# Fitting a nanobody to a methyltransferase DNA-binding domain

The surface this nanobody covers has two parts: a helical face bearing arginine, valine, serine and threonine, and a neighbouring loop with a proline and a run of glycines. Both belong to the target, a bacterial methylated-DNA-[protein]-cysteine S-methyltransferase DNA binding domain-containing protein.

Target sequence: MTTGDHSPFTAQVLAVLRSIPRGRVLSYGDVAALSGSPRAARQVVRILSTMSTRYNLPWHRVIGKDGAIRLPRGGGYEEQEAELRSEGVEVAEGKVDLVRFRADMEEVQIRSQGIQNR

Starting nanobody: QVQLVESGGGLVQTGDSLRLSCAASGRTISDYNIGWFRQAPGKERELVAAIIILINKPYYADFAKGRFTISRDNAKNMLYLRMSSLKPEDTAVYYCAASRDKFNVLSPEGYDYWGQGTQVTVSS

This is the structural model for those sequences.
């Protein structure tokens, strides 16, 4: 997939998001770091909030750094919980155990470089 | 950034309907979570309704369910709130608000951009 209509950072975020395996999660900060700007977690949130539907992004695979679902009840929490559970990810009281479910960041990085087909 | 201007407020009677409008400029509202809040004298600002773009669904406060409808027209860059069966308790300043990089979109703290408000007064 080409991303020539997006900034370099946005293009990397899209590639990283698409590289998170089914049944695994990353934090917003993890995605920002893999995309070349480790301080840009707010920009990752904006991309997920505004582009997920249009680009069919796996937004449910991105959570808080403590494993918490950050979306409020009635505002996406139930949808994220359901999507995670459908992939075999356990969610207990709004949290995911990162020891068990965090994606391998090196593997995601390698996959994302392959998606960034220059 | 995005600028928001509300209109359509006024004095109405109990049972009336009223449509509020919010004209956005500077940015398209399709990139934002956008919603309506209200503040009655002596009370805190509270959510009325919001469009949550991530899940493509509206959210309504309990008092608004069944009486109020939020909608938007992306082509005109407009947000609307149709209020029916108005009650004196709905008397408040109504604000349009927008956010795109925060999670807490069901409370005022989740919104960065605010209009100046439009007064709705519902007489008994």
């Amino acid at each position: 997939m080409t991303t020539g209509d997006h900034s370099p950072f946005t293009a990397q975020v899209l590639a990283v998001l698409r590289s998170i395996p089914r049944g695994r999660v990353l934090s917003y900060g993890d995605v920002a770091a893999l995309s070349g700007s480790p301080r840009a977690a707010r920009q990752v949130v904006r991309i997920l909030s505004t582009m997920s539907t249009r680009y069919n992004l796996p937004w449910h695979r991105v959570i808080g750094k403590d494993g918490a679902i950050r979306l409020p009840r009635g505002g996406g929490y139930e949808e994220q919980e359901a999507e995670l559970r459908s992939e075999g990810v356990e969610v207990a009281e709004g949290k995911v155990d990162l020891v068990r479910f965090r994606a391998d960041m090196e593997e995601v990085q390698i996959r994302s470089q392959g998606i960034q087909n220059r | 950034q995005v600028q928001l201007v509300e209109s359509g407020g006024g004095l109405v009677q109990t049972g009336d309907s009223l449509r509020l409008s919010c004209a956005a400029s500077g940015r398209t509202i399709s990139d934002y979570n956008i919603g309506w809040f209200r503040q009655a004298p002596g009370k805190e600002r509270e959510l009325v309704a919001a469009i949550i773009i991530l899940i493509n669904k509206p959210y309504y406060a309990d008092f608004a369910k069944g009486r109020f409808t939020i909608s938007r027209d992306n082509a005109k860059n407009m947000l609307y709130l149709r209020m029916s069966s108005l009650k004196p308790e709905d008397t408040a300043v109504y604000y349009c608000a927008a956010s795109r990089d925060k999670f807490n979109v069901l409370s005022p703290e989740g919104y960065d951009y605010w209009g100046q408000g439009t007064q709705v007064t519902v007489s008994s």

Every structure and binding effect here is computed, not measured. Numbering runs sequentially along each chain and follows no antibody scheme. Each round makes substitutions in the binding loops (CDR1, CDR2 and CDR3) of the best design so far and is compared with that design.

## Round 1: Phe103 to Val

The binder's Phe103, in CDR3, rests against the target's Tyr28, Val45 and Arg70. If it becomes Val, the binder is predicted to bind better.

Valine keeps Val45 and Arg70 and trades Tyr28 for Leu71, so a compact, branched side chain may fit more comfortably than a ring. Val103 is carried forward.

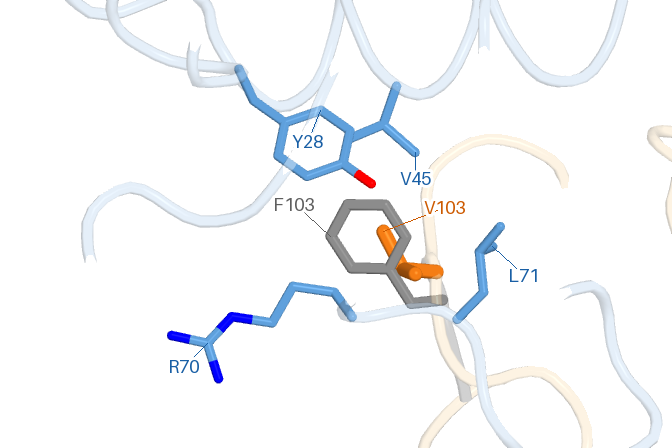
Phe103 to Val, with the old side chain gray, the new one orange, and the target's Tyr28, Val45, Arg70 and Leu71 blue. Each close-up shows one of several predicted models, with close polar atoms joined by dashes; the text goes by what most predictions agree on, which may be fewer bonds.

## Round 2: Asp101 to Ile and Leu106 to Phe

In CDR3, Asp101 forms salt bridges with the target's Arg42 and Arg46, while Leu106 touches its Pro72 and Gly74. Here is the call for Ile101 with Phe106: predicted binding is sharply down.

No reliable complex emerges, and both substitutions are dropped. Lost charge pairing is a plausible cause, though the bulkier ring could also contribute.

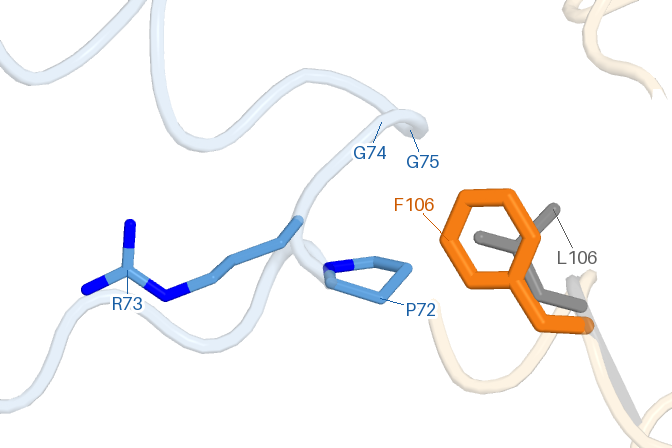
Leu106 to Phe, overlaid on the earlier pose, beside the target's Pro72 through Gly75.

## Round 3: Val103 to Gly

The binder's Val103 contacts the target's Val45, Arg70 and Leu71. The Gly103 variant is predicted to lose much of its affinity.

It cannot be placed on the target with confidence. Glycine removes the side chain and probably loosens CDR3, so valine stays.

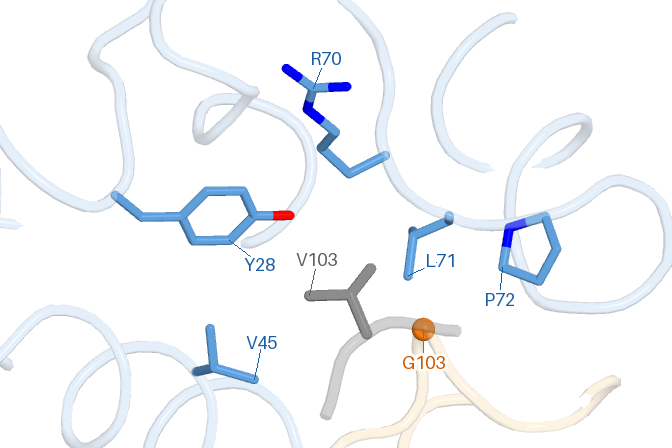
Val103 to Gly, overlaid on the earlier pose, near the target's Val45, Arg70 and Leu71.

## Round 4: Arg100 to Pro and Val103 to Asn

Arg100, in CDR3, lies against the target's Arg46, positive beside positive, while Val103 meets its Val45, Arg70 and Leu71. With Pro100 and Asn103, the interaction is expected to be strongly disfavoured.

The binding geometry becomes uncertain, and neither is kept. Proline may distort the loop, or polar asparagine may suit its greasy surroundings poorly.

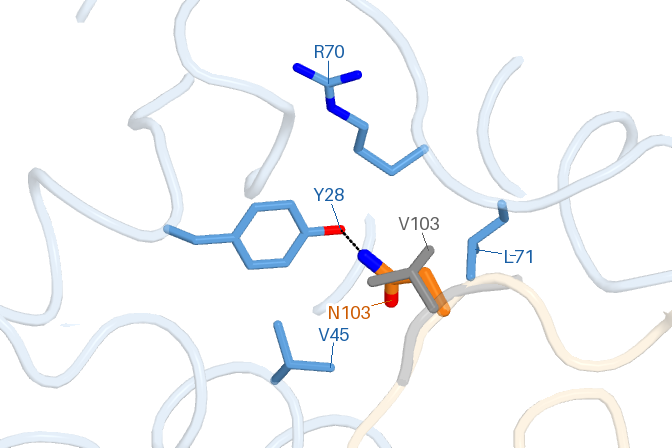
Val103 to Asn among the target's Tyr28, Val45, Arg70 and Leu71.

## Round 5: Asp101 to Tyr

The binder's Asp101, paired with the target's Arg42 and Arg46, now changes alone. With Tyr in place, modelled binding falls steeply.

No convincing pose remains. Both replacements tried here remove a negative charge and add bulk, suggesting that a small acid suits these arginines. Asp101 stays.

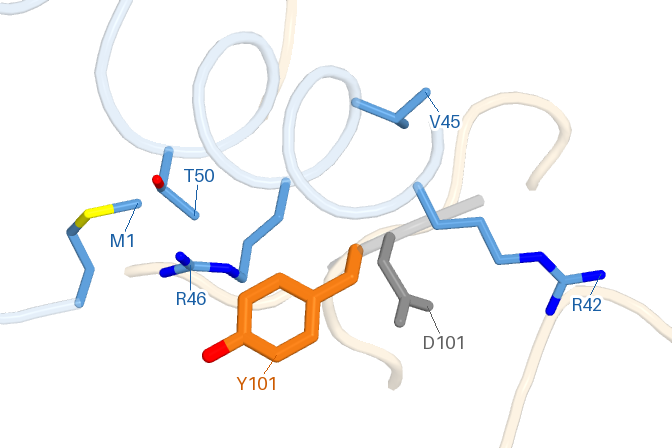
Asp101 to Tyr near the target's Arg42, Val45, Arg46 and Thr50.

## Round 6: Leu54 to Phe and Ile55 to Ser

In CDR2, Leu54 touches the target's Trp59 and Leu71, and Ile55 lies along its Trp59, Gly75, Gly76 and Glu79. If they become Phe and Ser, the binder is predicted to bind far worse.

The variant has no dependable pose and is discarded. Enlarging one side chain while shrinking its neighbour may spoil the hydrophobic fit around the target's Trp59.

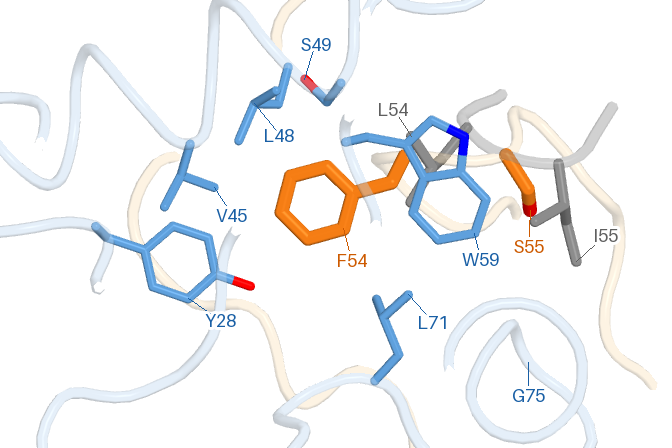
Leu54 to Phe and Ile55 to Ser near the target's Trp59, Leu71 and Gly75.

## Round 7: Ile53 to Asn and Arg100 to Asp

Ile53, in CDR2, sits on the target's Ser49 and Thr50, and Arg100 still faces its Arg46. The call for Asn53 with Asp100: computed binding is up.

Asp100 forms a salt bridge with Arg46. Asn53 hydrogen bonds to the backbone of Ser49 and, through its own backbone, to the target's Thr53. Elsewhere, Val103 reaches the target's Tyr28 and Ile55 leaves its Gly75. Turning repulsion into attraction probably helps, but either substitution could drive the gain. Both are carried forward.

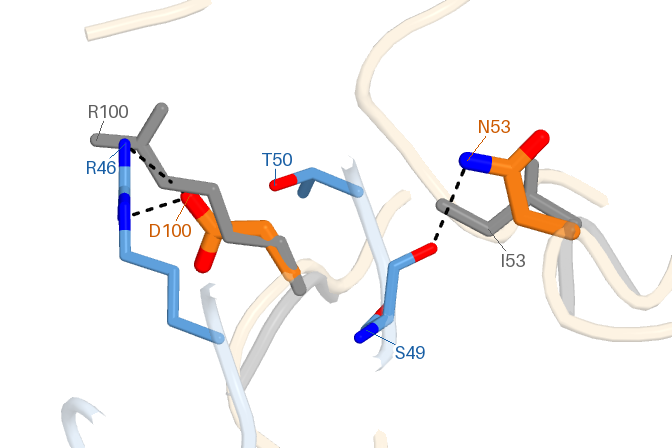
Arg100 to Asp and Ile53 to Asn beside the target's Arg46, Ser49 and Thr50.

## Round 8: Ile34 to Met

Ile34, in CDR1, has no consistent contact with the target. The Met34 variant roughly keeps its predicted affinity.

Methionine also stays out of the interface, which may be why. Ile55 regains the target's Gly75, while Asn53 loses its bond to the target's Ser49. The best design so far is unchanged.

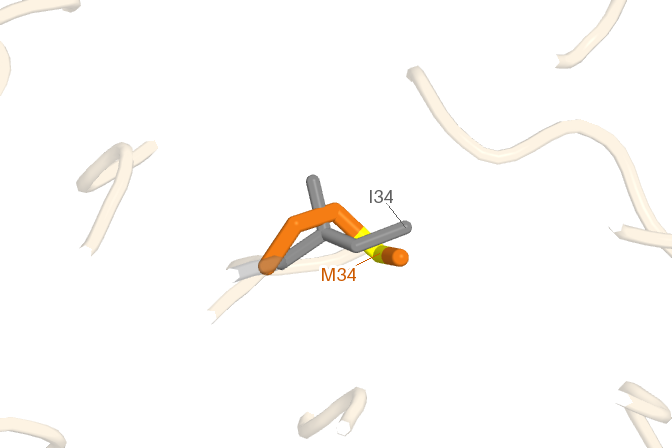
Ile34 to Met, with no target residue near enough to draw.

## Round 9: Asn33 to Ser and Asn53 to His

Asn33, in CDR1, only grazes the target's Ser49, while Asn53 hydrogen bonds with its Ser49 and Thr53. With Ser33 and His53, the interaction is predicted to be heavily disfavoured.

No trustworthy arrangement appears, and the pair is dropped. Histidine may be too large for the space asparagine occupies, although the serine could matter too.

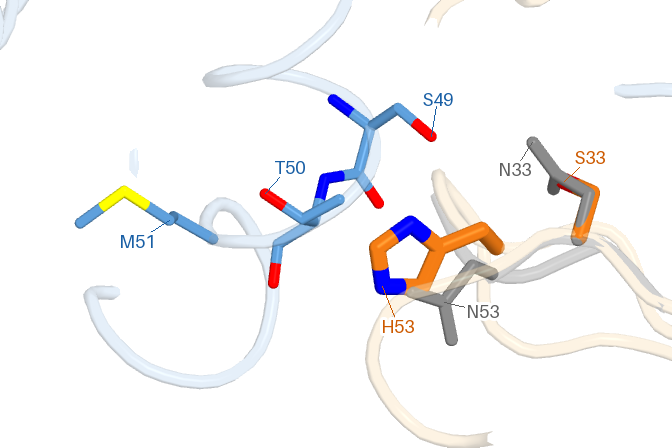
Asn53 to His and Asn33 to Ser, overlaid on the earlier pose, by the target's Ser49, Thr50 and Met51.

## Round 10: Ile52 to Asn

Ile52, in CDR2, leans on the target's Gly75. With Asn in place, predicted binding falls.

Asn52 hydrogen bonds to the Gly75 backbone, but neighbouring Asn53 loses its bond to the target's Thr53. The new bond may not repay that loss and the cost of stripping water from an amide. Ile52 stays.

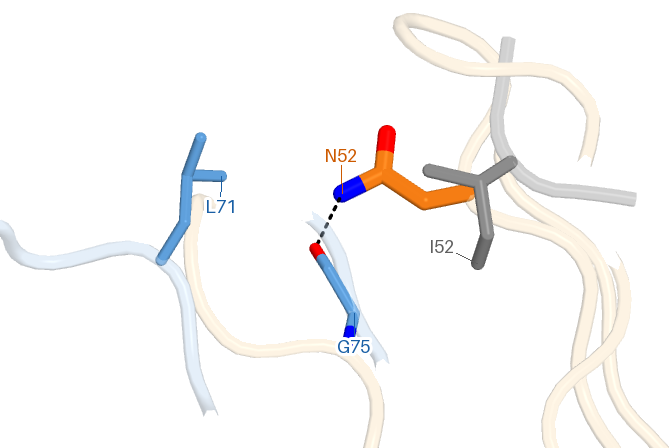
Ile52 to Asn beside the target's Leu71 and Gly75.

## Round 11: Leu54 to Tyr

The binder's Leu54 nestles against the target's Trp59 and Leu71. If it becomes Tyr, the binder is expected to bind worse.

Tyrosine keeps those partners and adds the target's Leu48 and Ser49, so the contacts alone do not explain the decline. Leucine is retained.

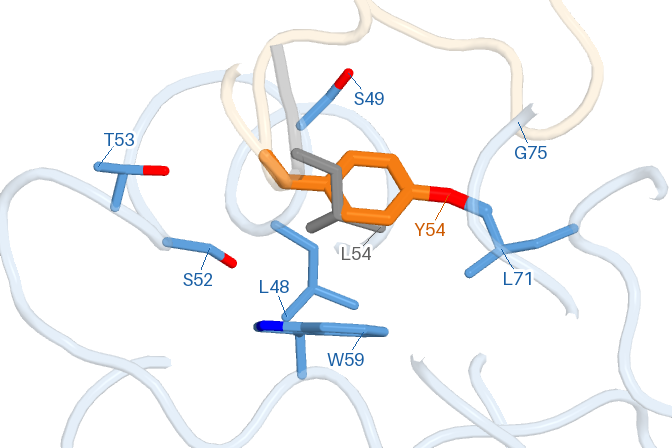
Leu54 to Tyr among the target's Leu48, Ser49, Trp59 and Leu71.

## Round 12: Tyr59 to Gln

The binder's Tyr59, in CDR2, covers the target's Gly74. Here is the call for Gln59: modelled binding is down.

Glutamine still touches Gly74, but a flat ring probably covers the exposed glycine backbone better than a flexible chain does. Tyr59 stays.

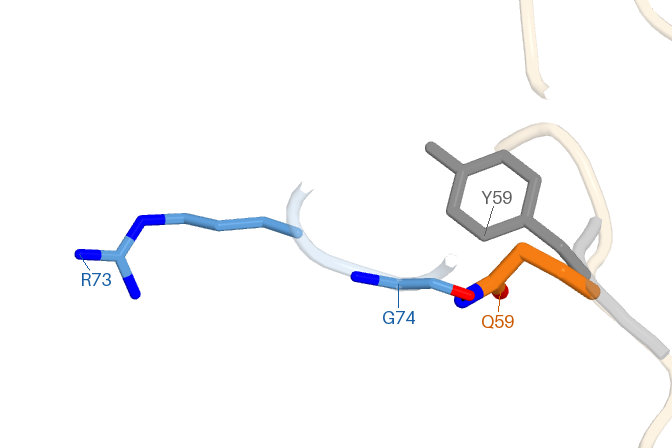
Tyr59 to Gln beside the target's Arg73 and Gly74.

## Round 13: Arg27 to Tyr and Tyr59 to Leu

Arg27, in CDR1, makes no lasting target contact, while Tyr59 lies on the target's Gly74. The variant with Tyr27 and Leu59 suffers a large loss of predicted affinity.

Its placement is unresolved, and it is set aside. Losing the ring at 59 fits the previous round, though an indirect effect from position 27 remains possible.

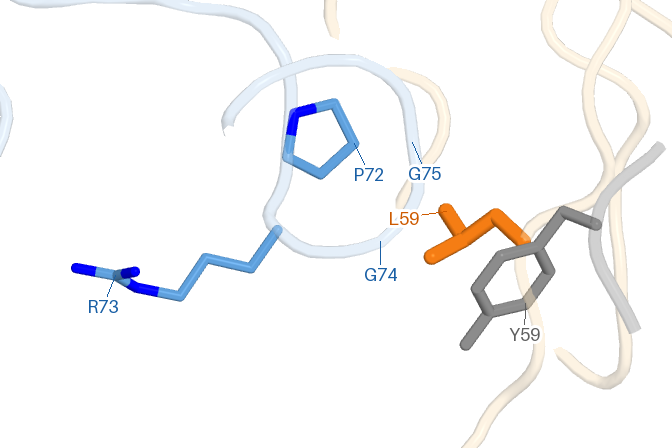
Tyr59 to Leu beside the target's Pro72 through Gly75.

## Round 14: Arg27 to Lys and Val103 to Ala

The binder's Arg27 has no steady partner, whereas Val103 now touches the target's Tyr28, Val45, Arg70 and Leu71. With Lys27 and Ala103, the computed interaction is strongly disfavoured.

No well-defined complex results, and neither is kept. Since lysine preserves the charge at 27, the likelier cause is that alanine, like glycine, fills too little space.

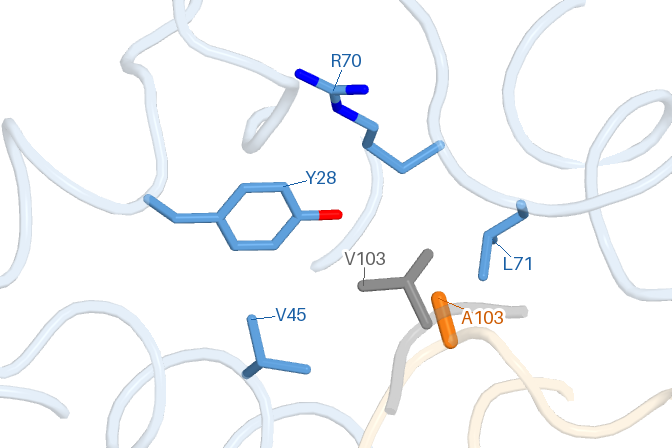
Val103 to Ala among the target's Tyr28, Val45, Arg70 and Leu71.

## Round 15: Ile34 to Met and Lys102 to Met

Ile34 remains outside the interface, and Lys102, in CDR3, holds a positive charge near the target's Arg42. With Met at both positions, predicted binding rises.

Met102 settles against the target's Val45, Leu48, Ser49 and Leu71. The binder's Asp101 gains a backbone hydrogen bond to Ser49, and its Val105 and Ile55 pick up Pro72 and Gly75 respectively, while Val103 gives up Tyr28, Val45 and Leu71.

Met34 still has no steady contact and is about neutral alone in round 8, so the gain probably comes from position 102, through relieved repulsion and new packing. Both are carried forward.

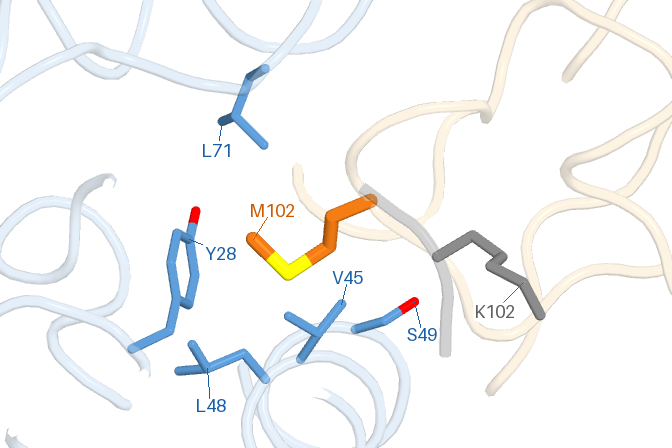
Lys102 to Met, with the old binder overlaid on the new pose, near the target's Val45, Leu48, Ser49 and Leu71.

## Round 16: Met102 to Asn

The binder's Met102 spans the target's Val45, Leu48, Ser49 and Leu71. If it becomes Asn, the binder is predicted to bind better.

Asn102 concentrates on Ser49, hydrogen bonding through both side chain and backbone, and Val103 recovers Val45. In CDR2, Asn53, Leu54 and Ile55 let go of the target's Ser49, Leu71 and Trp59 respectively. Well-placed polar contacts appear to outweigh those losses, and Asn102 is carried forward.

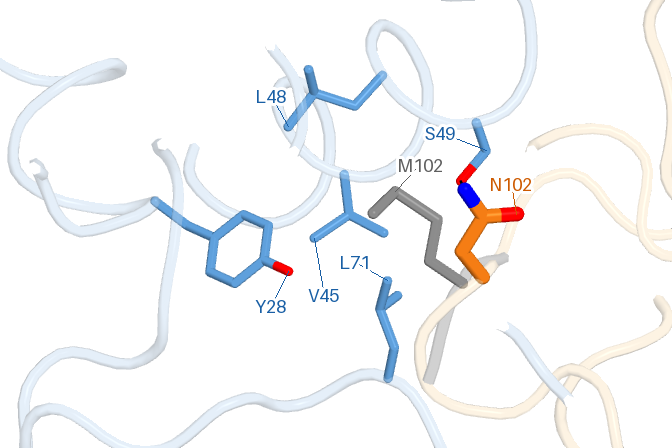
Met102 to Asn near the target's Val45, Leu48, Ser49 and Leu71.

## Round 17: Leu106 to Gly

The binder's Leu106 rests on the target's Pro72. The call for Gly106: predicted binding is far down.

Both position 106 and neighbouring Val105 lose Pro72, and Val103 loses the target's Val45. CDR2 regains contacts with the target's Ser49 and Gly75, apparently too little to compensate. Leucine seems to brace this stretch of CDR3, and it stays.

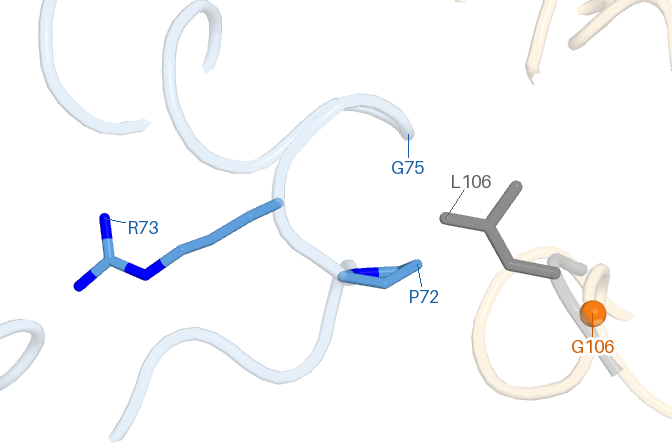
Leu106 to Gly beside the target's Pro72, Arg73 and Gly75.

## Round 18: Ile52 to Phe and Asn102 to Tyr

The binder's Ile52 touches the target's Gly75, and Asn102 hydrogen bonds with the target's Ser49. The variant with Phe52 and Tyr102 is predicted to lose a great deal of affinity.

Phe52 keeps Gly75. Tyr102 retains the backbone bond to Ser49, hydrogen bonds to the target's Tyr28 and reaches its Val45, Leu48 and Leu71. CDR2 recovers some contacts, but its Lys57 loses a salt bridge to the target's Glu79. The added bulk may strain the fit, though the contacts explain so large a drop poorly. Neither substitution is kept.

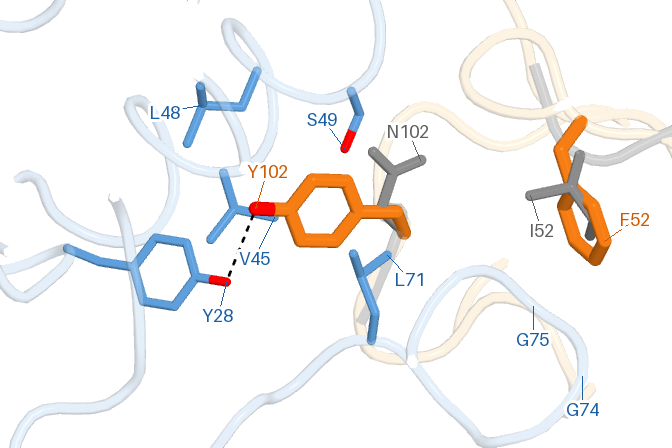
Asn102 to Tyr and Ile52 to Phe near the target's Tyr28, Ser49, Leu71 and Gly75.

## The resulting design

The best design overall comes from round 16. It carries Ile34 to Met, Ile53 to Asn, Arg100 to Asp, Lys102 to Asn and Phe103 to Val. It is predicted to bind far better than the starting nanobody, with a confidently modelled interface.

Final sequence: QVQLVESGGGLVQTGDSLRLSCAASGRTISDYNMGWFRQAPGKERELVAAIINLINKPYYADFAKGRFTISRDNAKNMLYLRMSSLKPEDTAVYYCAASDDNVNVLSPEGYDYWGQGTQVTVSS

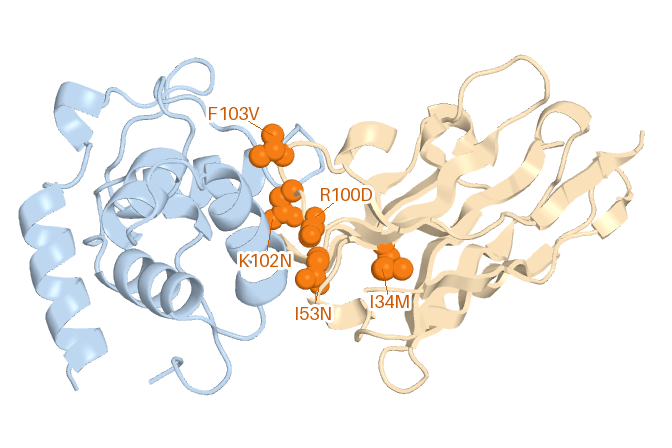
The final complex, with the target pale blue, the binder pale orange and side chains that differ from the start as orange spheres.

## What this target wants

Along the helical face, the predictions favour small acidic and polar side chains. The binder's Asp100 pairs with the target's Arg46, Asn102 hydrogen bonds with Ser49, and the backbone of Asn53 bonds to Thr53. Aspartate is also preferred at 101, although its early salt bridges are absent from the final model. Other salt bridges join the binder's Asp31 and Lys57 to the target's Arg54 and Glu79 respectively, but neither position is tested directly.

Elsewhere, the predictions favour moderately sized hydrophobic residues on the binder: Val103 against Val45 and Arg70, Val105 and Leu106 on Pro72, Ile52 on Gly75, Leu54 on Trp59, and Ile55 on Gly76 and Glu79. Over the target's Gly74, they prefer the ring of Tyr59.

The modelled results argue against positive charges facing the target's Arg42 and Arg46, against shrinking the binder's Val103 or Leu106, and against new aromatic rings at 54 and 101. Rings at 52, 53, 102 and 106 are also suspect, though each is tried only alongside another substitution. On this surface, a side chain that touches more of the target is not necessarily predicted to bind it better.